A nanobody against a putative zinc ribbon protein from Bacteroidota

The surface this nanobody covers has two parts: loops near the target's N-terminus, where acidic and nonpolar side chains mix, and a largely helical patch with nonpolar residues beside an arginine. The target is a putative zinc ribbon domain-containing protein from Bacteroidota, and the sequence here may be just one domain of it.

Target sequence: MEKFCQSCSMPLDSNEIRGTEKDGSKSNEYCIYCYKDGAFTSPNMSMKQMETIVKMQMEKRHIPANIITMAVEALPNLKRWKKNAL

Starting nanobody: EVQLVESGGGLVQPGGSLRLSCAASGFTFSNSAMSWVRQAPGKGLEWIGRIKSSGSTKYNPSLKSLVTISRDNSKNTLYLQMNSLRAEDTATYYCARSPGEDATSVRSLIWGGYWGQGTTVTVSS

Predicted complex (target, then binder):
């Protein structure tokens, strides 16, 4: 089963890319850029802001525009951005 | 700076063969793993396979009998040989520099790879 960051969608395919829990253990759900010490590094970021960041990073790598659109449209399905139970 | 340019696409009849090329510049090609990915019209991305700097290959099991990936480090060129083509092989084919030797998924290529703009293959009688 492929593991990927539930905040930004990047793959979690090495320990150095994984975020950390409060006890220092590696996260199975979030990357180091999004999650550290048991908390999101940018806890007040909107999903729209994350979409913009993801789009900009992919454009730097010359990802074709239709592929960027597909990746950005998948963000709302990630655990961080799904509406929490009230 | 990093550039990948695919070529060799076009119209081919069912049962035919085609070799795609990917010219690389702006990085040390001989030290990089390279990948091929395709997208059929209206469909998602499909990983085809990758070739390590050593020449070791890995393929999508569903495409293994159709394709062969090779490289010529003296020409900074990646190749995709396709045989026994069918209409369902109609797609835009992309080459990509893989982010690492173990990258075997489209997600890894999107997040850590560099991509060409693609070449279109149409399989039609």
């Amino acid at each position: 089963m492929e593991k990927f960051c539930q905040s930004c969608s990047m793959p979690l395919d090495s320990n150095e890319i994984r975020g950390t829990e409060k006890d220092g253990s590696k996260s199975n759900e979030y990357c180091i850029y999004c999650y550290k010490d048991g908390a999101f590094t940018s806890p007040n970021m909107s999903m729209k802001q994350m979409e913009t960041i993801v789009k900009m990073q992919m454009e730097k790598r010359h990802i074709p525009a239709n592929i960027i659109t597909m990746a950005v449209e998948a963000l709302p399905n990630l655990k961080r951005w799904k509406k929490n139970a009230l | 700076e990093v550039q990948l340019v695919e070529s060799g696409g076009g119209l081919v009849q069912p049962g035919g063969s085609l070799r795609l090329s990917c010219a690389a510049s702006g990085f040390t090609f001989s030290n990089s793993a390279m990948s091929w990915v395709r997208q059929a019209p209206g469909k998602g991305l499909e990983w085809i396979g990758r070739i390590k700097s050593s020449g070791s290959t890995k393929y999508n099991p569903s495409l293994k009998s159709l394709v062969t990936i090779s490289r010529d480090n003296s020409k900074n060129t990646l190749y995709l040989q396709m045989n026994s083509l069918r209409a369902e092989d109609t797609a835009t084919y992309y080459c990509a520099r893989s982010p690492g030797e173990d990258a075997t998924s489209v997600r890894s290529l999107i997040w850590g790879g560099y991509w060409g703009q693609g070449t279109t293959v149409t399989v039609s009688s």

Residues are numbered sequentially along each chain, not by an antibody scheme. The binder's CDR3 loop reaches from target Glu2, Phe4 and Pro11 across to Met58, Arg61 and Ile67, while its framework meets the target between Arg61 and Ile67. All structures and binding effects described here, however reasonable they look, are computed rather than measured. Each variant is made from the running best, initially the starting nanobody, and compared with it.

W111Y replaces a CDR3 tryptophan that lies against target Cys8 through Pro11, Val54 and Met58, and hydrogen-bonds to Ser9 and Arg61. Computed binding goes up sharply, and this variant becomes the running best. Tyr111 keeps the backbone bond to target Arg61, touches Ser9 and Ala71, and hydrogen-bonds to the Ala71 backbone. Binder Pro99, Gly100 and Thr104 gain contacts, while Tyr94 and Arg107 lose some. The tyrosine hydroxyl probably supplies an anchor on the helix that lets the whole loop sit better.

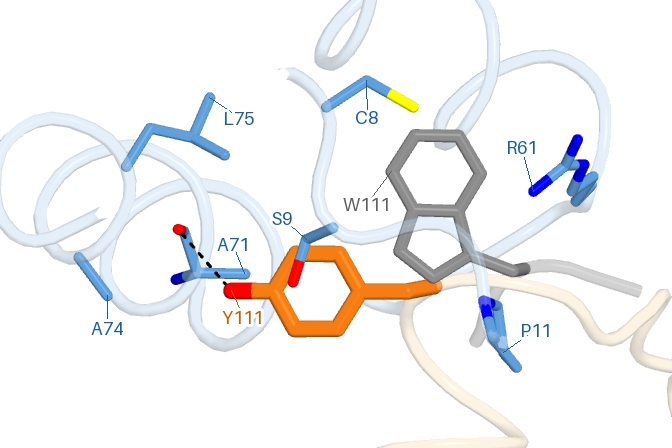
W111Y, with the old side chain gray, the new one orange and target residues blue, including Ser9, Pro11, Arg61 and Ala71. The close-ups each come from a single predicted structure, whose polar contacts are dashed; the discussion ignores those that don't recur across predictions.

G100S adds a small side chain to a CDR3 glycine whose backbone hydrogen-bonds to target Asp13. Predicted binding is about the same, and the running best stands. Ser100 rests against that aspartate without the backbone bond, and binder Ser108 leaves target Pro11, so gains and losses may cancel.

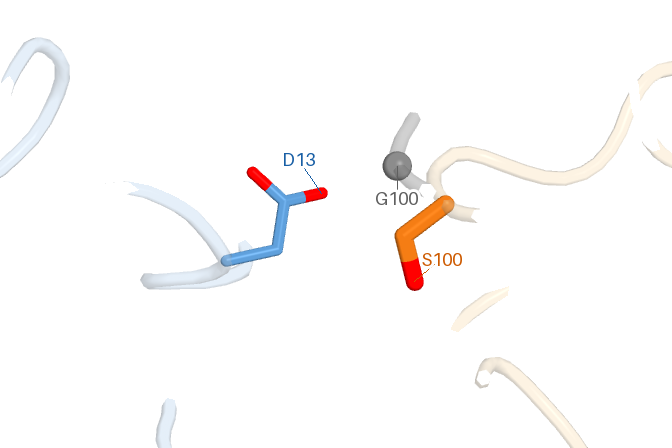
G100S beside target Asp13.

G100N puts asparagine in place of the same glycine, with its backbone bond to target Asp13. This replacement is expected to hurt. Asn100 touches and hydrogen-bonds to the aspartate, but binder Pro99 and Ser108 both lose target Pro11. Making room for the larger side chain seems to displace other parts of the loop.

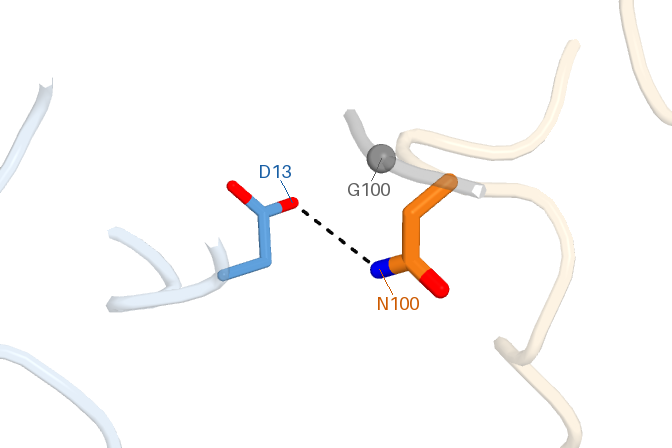
G100N beside target Asp13.

I110M exchanges a branched CDR3 side chain, which rests on target Ile67, for a longer, flexible one. Computed binding drops steeply. Met110 reaches target Met58, Ile67 and Ala71, and the framework gains contacts, but binder Pro99, Gly100 and Thr104 lose their hold on the target's N-terminal loops. Closer contact with the helices apparently comes at the expense of the other part of the site.

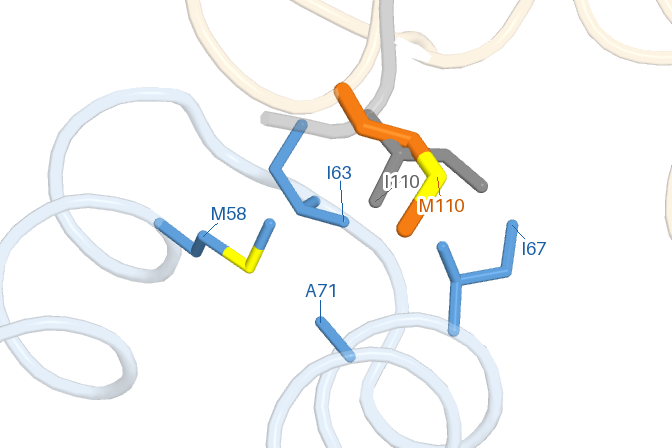
I110M among target Met58, Ile63, Ile67 and Ala71.

S108M and G113F are made together in CDR3, where Ser108 lies against target Phe4 and Pro11 and Gly113 grazes target Arg61 and Ile63. The pair is predicted to weaken binding greatly, and no reliable bound arrangement emerges. Crowding is plausible, but either replacement could be responsible.

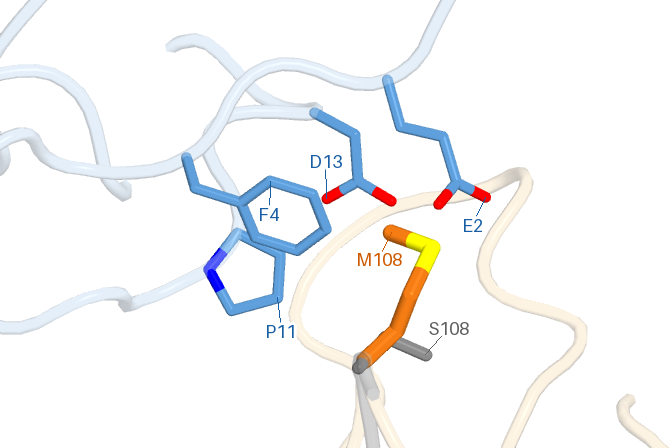
S108M with target Glu2, Phe4, Pro11 and Asp13.

K52R in CDR2 and S98P in CDR3 change two residues that make no consistent contact with the target. Computed binding goes up, and both join Tyr111 in the running best. Neither new residue makes a consistent contact either, and binder Ser108 loses target Pro11, so the contacts do not explain the gain. Proline might stiffen CDR3 in a useful shape, but its effect cannot be separated from the arginine's.

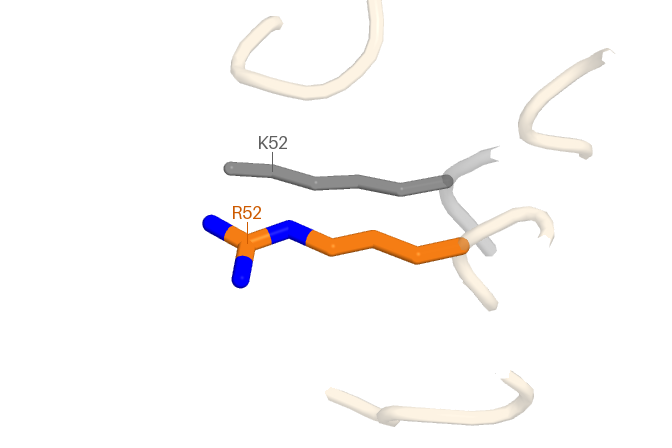
K52R, with no target residue near enough to be drawn.

I110Q puts a polar amide where the binder's isoleucine touches target Ile67 and, in the running best, bonds through its backbone to target Arg61. It is expected to hurt badly, and the nanobody cannot be placed with confidence. Taken with the methionine result, this suggests that the position needs a compact, branched shape as well as nonpolar character.

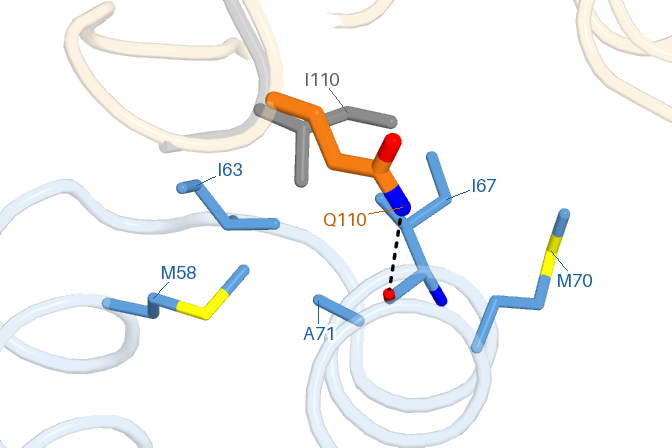
I110Q among target Met58, Ile63, Ile67, Met70 and Ala71.

G100S is now tried alongside binder Arg52 and Pro98, a setting in which the glycine only brushes target Asp13. Computed binding is essentially unchanged, so glycine stays. Ser100 touches and hydrogen-bonds to the aspartate, but such a bond may do little more than replace one to water.

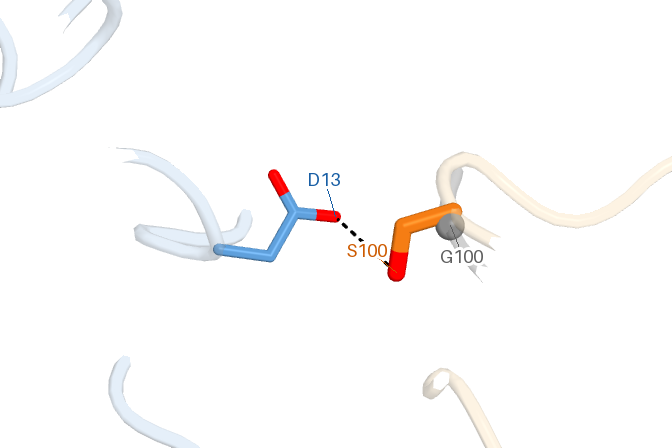
The G100S replacement with target Asp13.

Y111W restores the original tryptophan, removing a tyrosine that touches target Ser9, Pro11 and Ala71 and hydrogen-bonds to Arg61 and Ala71. Predicted binding falls a long way, with no dependable model of the complex. This agrees with the idea that the tyrosine's bond to the helix helps seat CDR3.

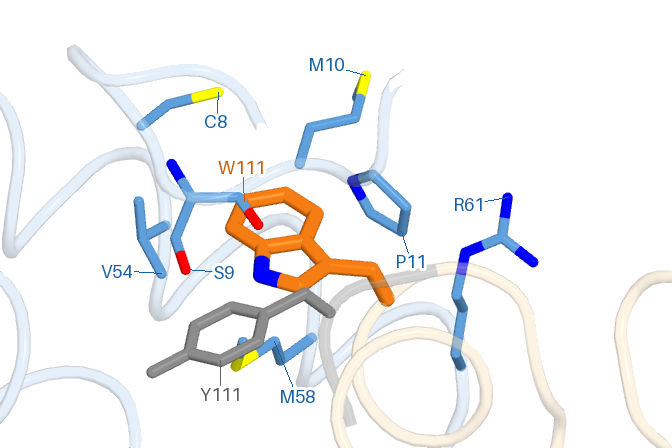
Y111W with target Cys8 through Pro11, Val54, Met58 and Arg61.

G100R brings a long, positive side chain to the binder position that lightly touches target Asp13. The replacement is predicted to weaken binding severely. Arg100 does form a salt bridge with the aspartate, but binder Pro99, Thr104 and Ser108 lose target Pro11, Glu2 and Phe4, respectively. Across serine, asparagine and arginine the outcome worsens with size, suggesting that the fit of the loop matters more here than pairing charges.

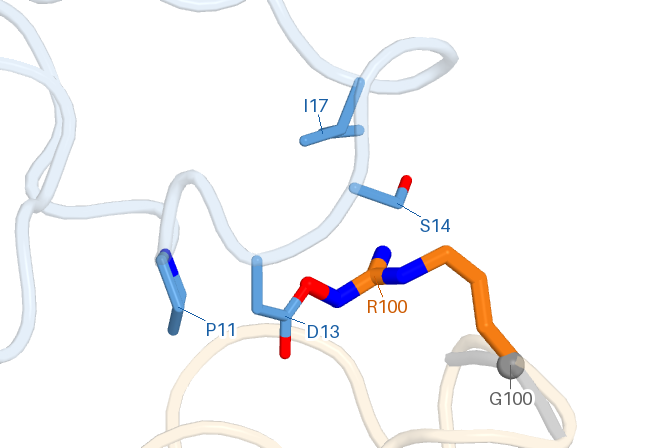
G100R, with the old binder laid onto the new pose, near target Pro11, Asp13, Ser14 and Ile17.

Y111W and G112F together replace the tyrosine bonded to target Ala71 and the adjacent CDR3 glycine, which skims target Pro11 and Arg61. Computed binding goes down sharply. Trp111 regains its broad contact with target Cys8 through Pro11, Val54 and Met58, and Phe112 lies on target Met10 and Pro11. Binder Tyr94 and Arg107 gain contacts, yet Pro99, Thr104 and Ser108 again lose theirs, which may outweigh the added packing. Since tryptophan alone causes a large predicted loss, the phenylalanine's share is unclear.

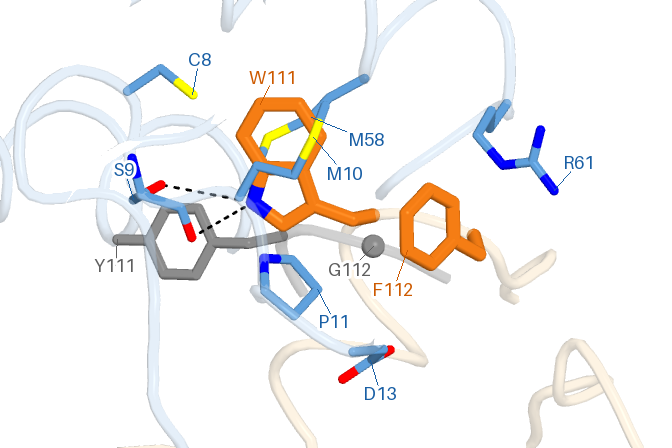
Y111W and G112F with target Cys8 through Pro11, Asp13, Met58 and Arg61.

A103K lengthens a CDR3 alanine that is only just in contact with target Glu2. The change is expected to hurt. Lys103 lies against target Asp13 without forming a salt bridge, so it may lose freedom and hydration for little return.

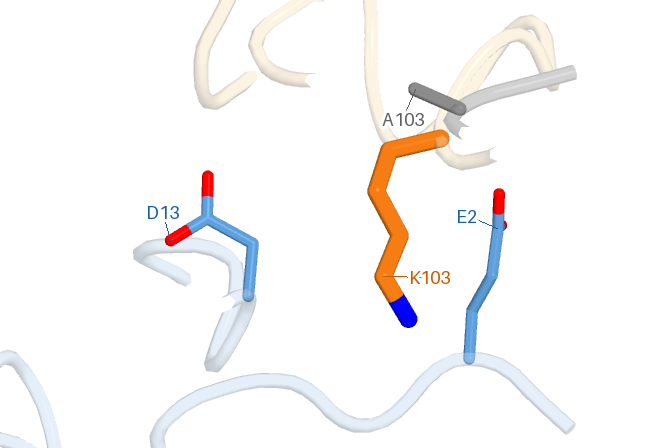
A103K with target Glu2 and Asp13.

S108T adds a methyl group to the CDR3 serine resting on target Phe4. Computed binding goes down. Thr108 keeps that contact, touches target Pro11 and hydrogen-bonds to target Glu2, while binder Trp115 picks up target Ile67. These added contacts leave the loss unexplained.

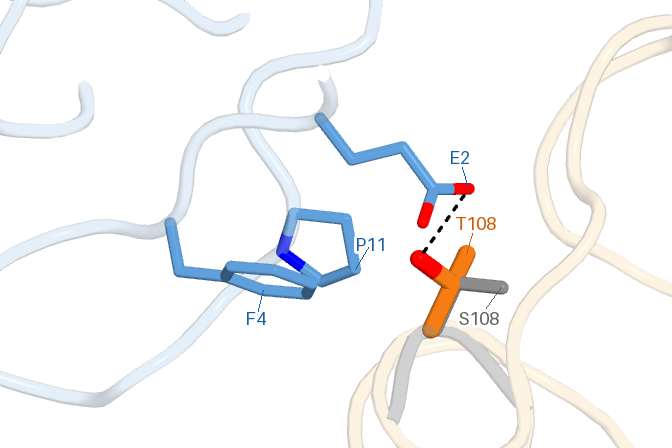
S108T with target Glu2, Phe4 and Pro11.

G113Y places an aromatic ring on a CDR3 glycine whose backbone hydrogen-bonds to target Arg61. A large loss of binding is predicted, and the modelled complex is too uncertain to interpret. There may be no room for a ring, or the loop may need a backbone bend that glycine adopts most easily.

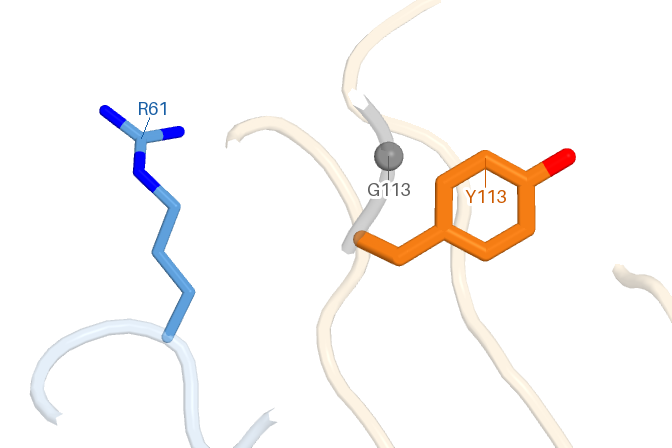
G113Y beside target Arg61.

R107F replaces the CDR3 arginine lying against target Phe4 with an uncharged aromatic residue. Computed binding falls heavily, leaving no trustworthy placement of the binder. Arginine can pair its positive charge with an aromatic face, and it suits the neighborhood of acidic target Glu2; phenylalanine may forfeit both advantages.

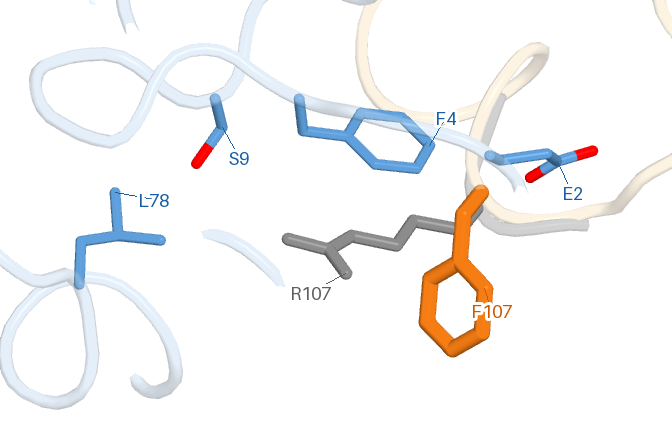
R107F with target Glu2, Phe4, Ser9 and Leu78.

G112E and G113L replace neighboring CDR3 glycines, the first brushing target Pro11 and Arg61 and the second bonding to that arginine through its backbone. Together they are expected to hurt greatly, and no convincing bound structure results. Neither can be blamed alone, although the outcome fits the other variants with bulk at binder position 113.

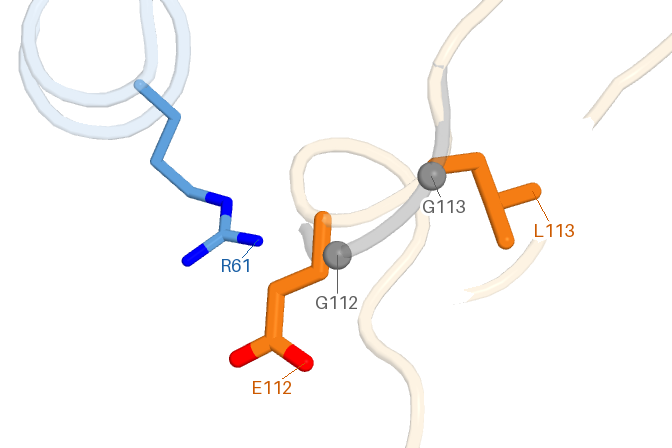
G112E and G113L near target Arg61, with the old binder laid onto the new pose.

R107E reverses the charge of the binder residue on target Phe4, while I110V shortens the one that touches target Ile67 and bonds to Arg61. This variant is predicted to weaken binding drastically, and its position on the target is unresolved. Repulsion from target Glu2 and reduced nonpolar contact are both possible causes.

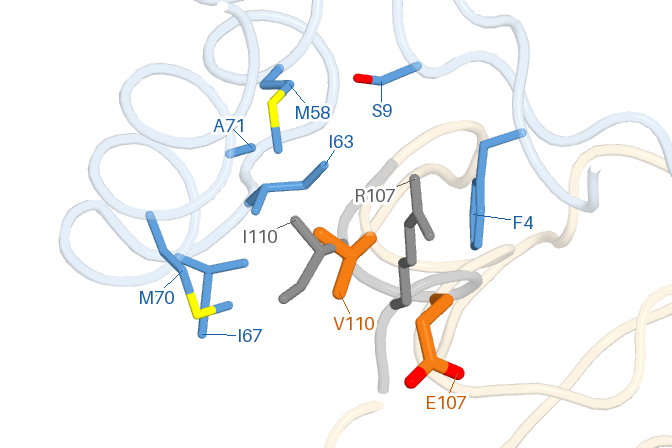
R107E and I110V with target residues including Phe4, Ser9, Met58 and Ile67.

The best design overall carries W111Y, K52R and S98P. Its computed binding is far stronger than that of the starting nanobody, and its interface is predicted with moderate confidence.

Final nanobody: EVQLVESGGGLVQPGGSLRLSCAASGFTFSNSAMSWVRQAPGKGLEWIGRIRSSGSTKYNPSLKSLVTISRDNSKNTLYLQMNSLRAEDTATYYCARPPGEDATSVRSLIYGGYWGQGTTVTVSS

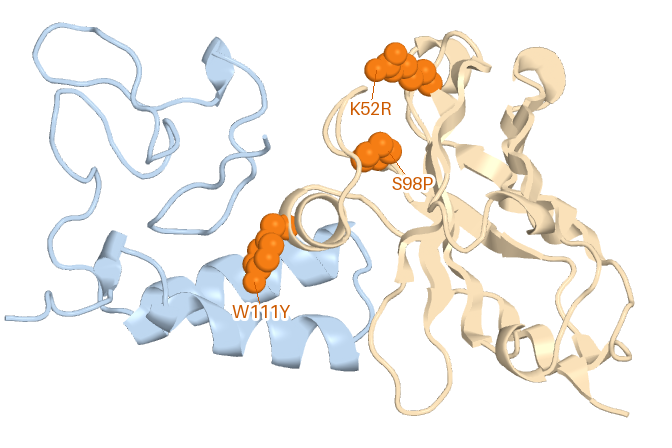
The whole final complex, with the target pale blue, the binder pale orange and side chains that differ from the start as orange spheres.

The predictions favor a binder that holds both parts of this surface at once. On the helical side, they favor tyrosine at binder position 111, bonded to the backbone of target Ala71, and isoleucine at 110, against target Ile67. Target Arg61 is held by the backbones of binder residues 110, 111, 113 and 115 and by contact with Tyr114, while framework Leu45, Tyr94 and Trp115 cover target His62 through Pro64 and Ile67. On the loop side, the favored design has binder Pro99 on target Pro11, Thr104 and Ser105 bonded to target Glu2, and a positive Arg107 and small Ser108 on target Phe4.

Elsewhere in the binder, the predictions favor glycine or serine at 100, alanine over lysine at 103, and Arg52 with Pro98 as a pair. They also favor glycine at 113 and, less certainly, at 112, which changes only in combination. They disfavor tryptophan at 111, flexible or polar side chains at 110, loss of the arginine at 107, and added bulk at the small CDR3 positions. A new salt bridge or a broader patch of packing is not expected to help when it costs CDR3 its hold on the target's N-terminal loops.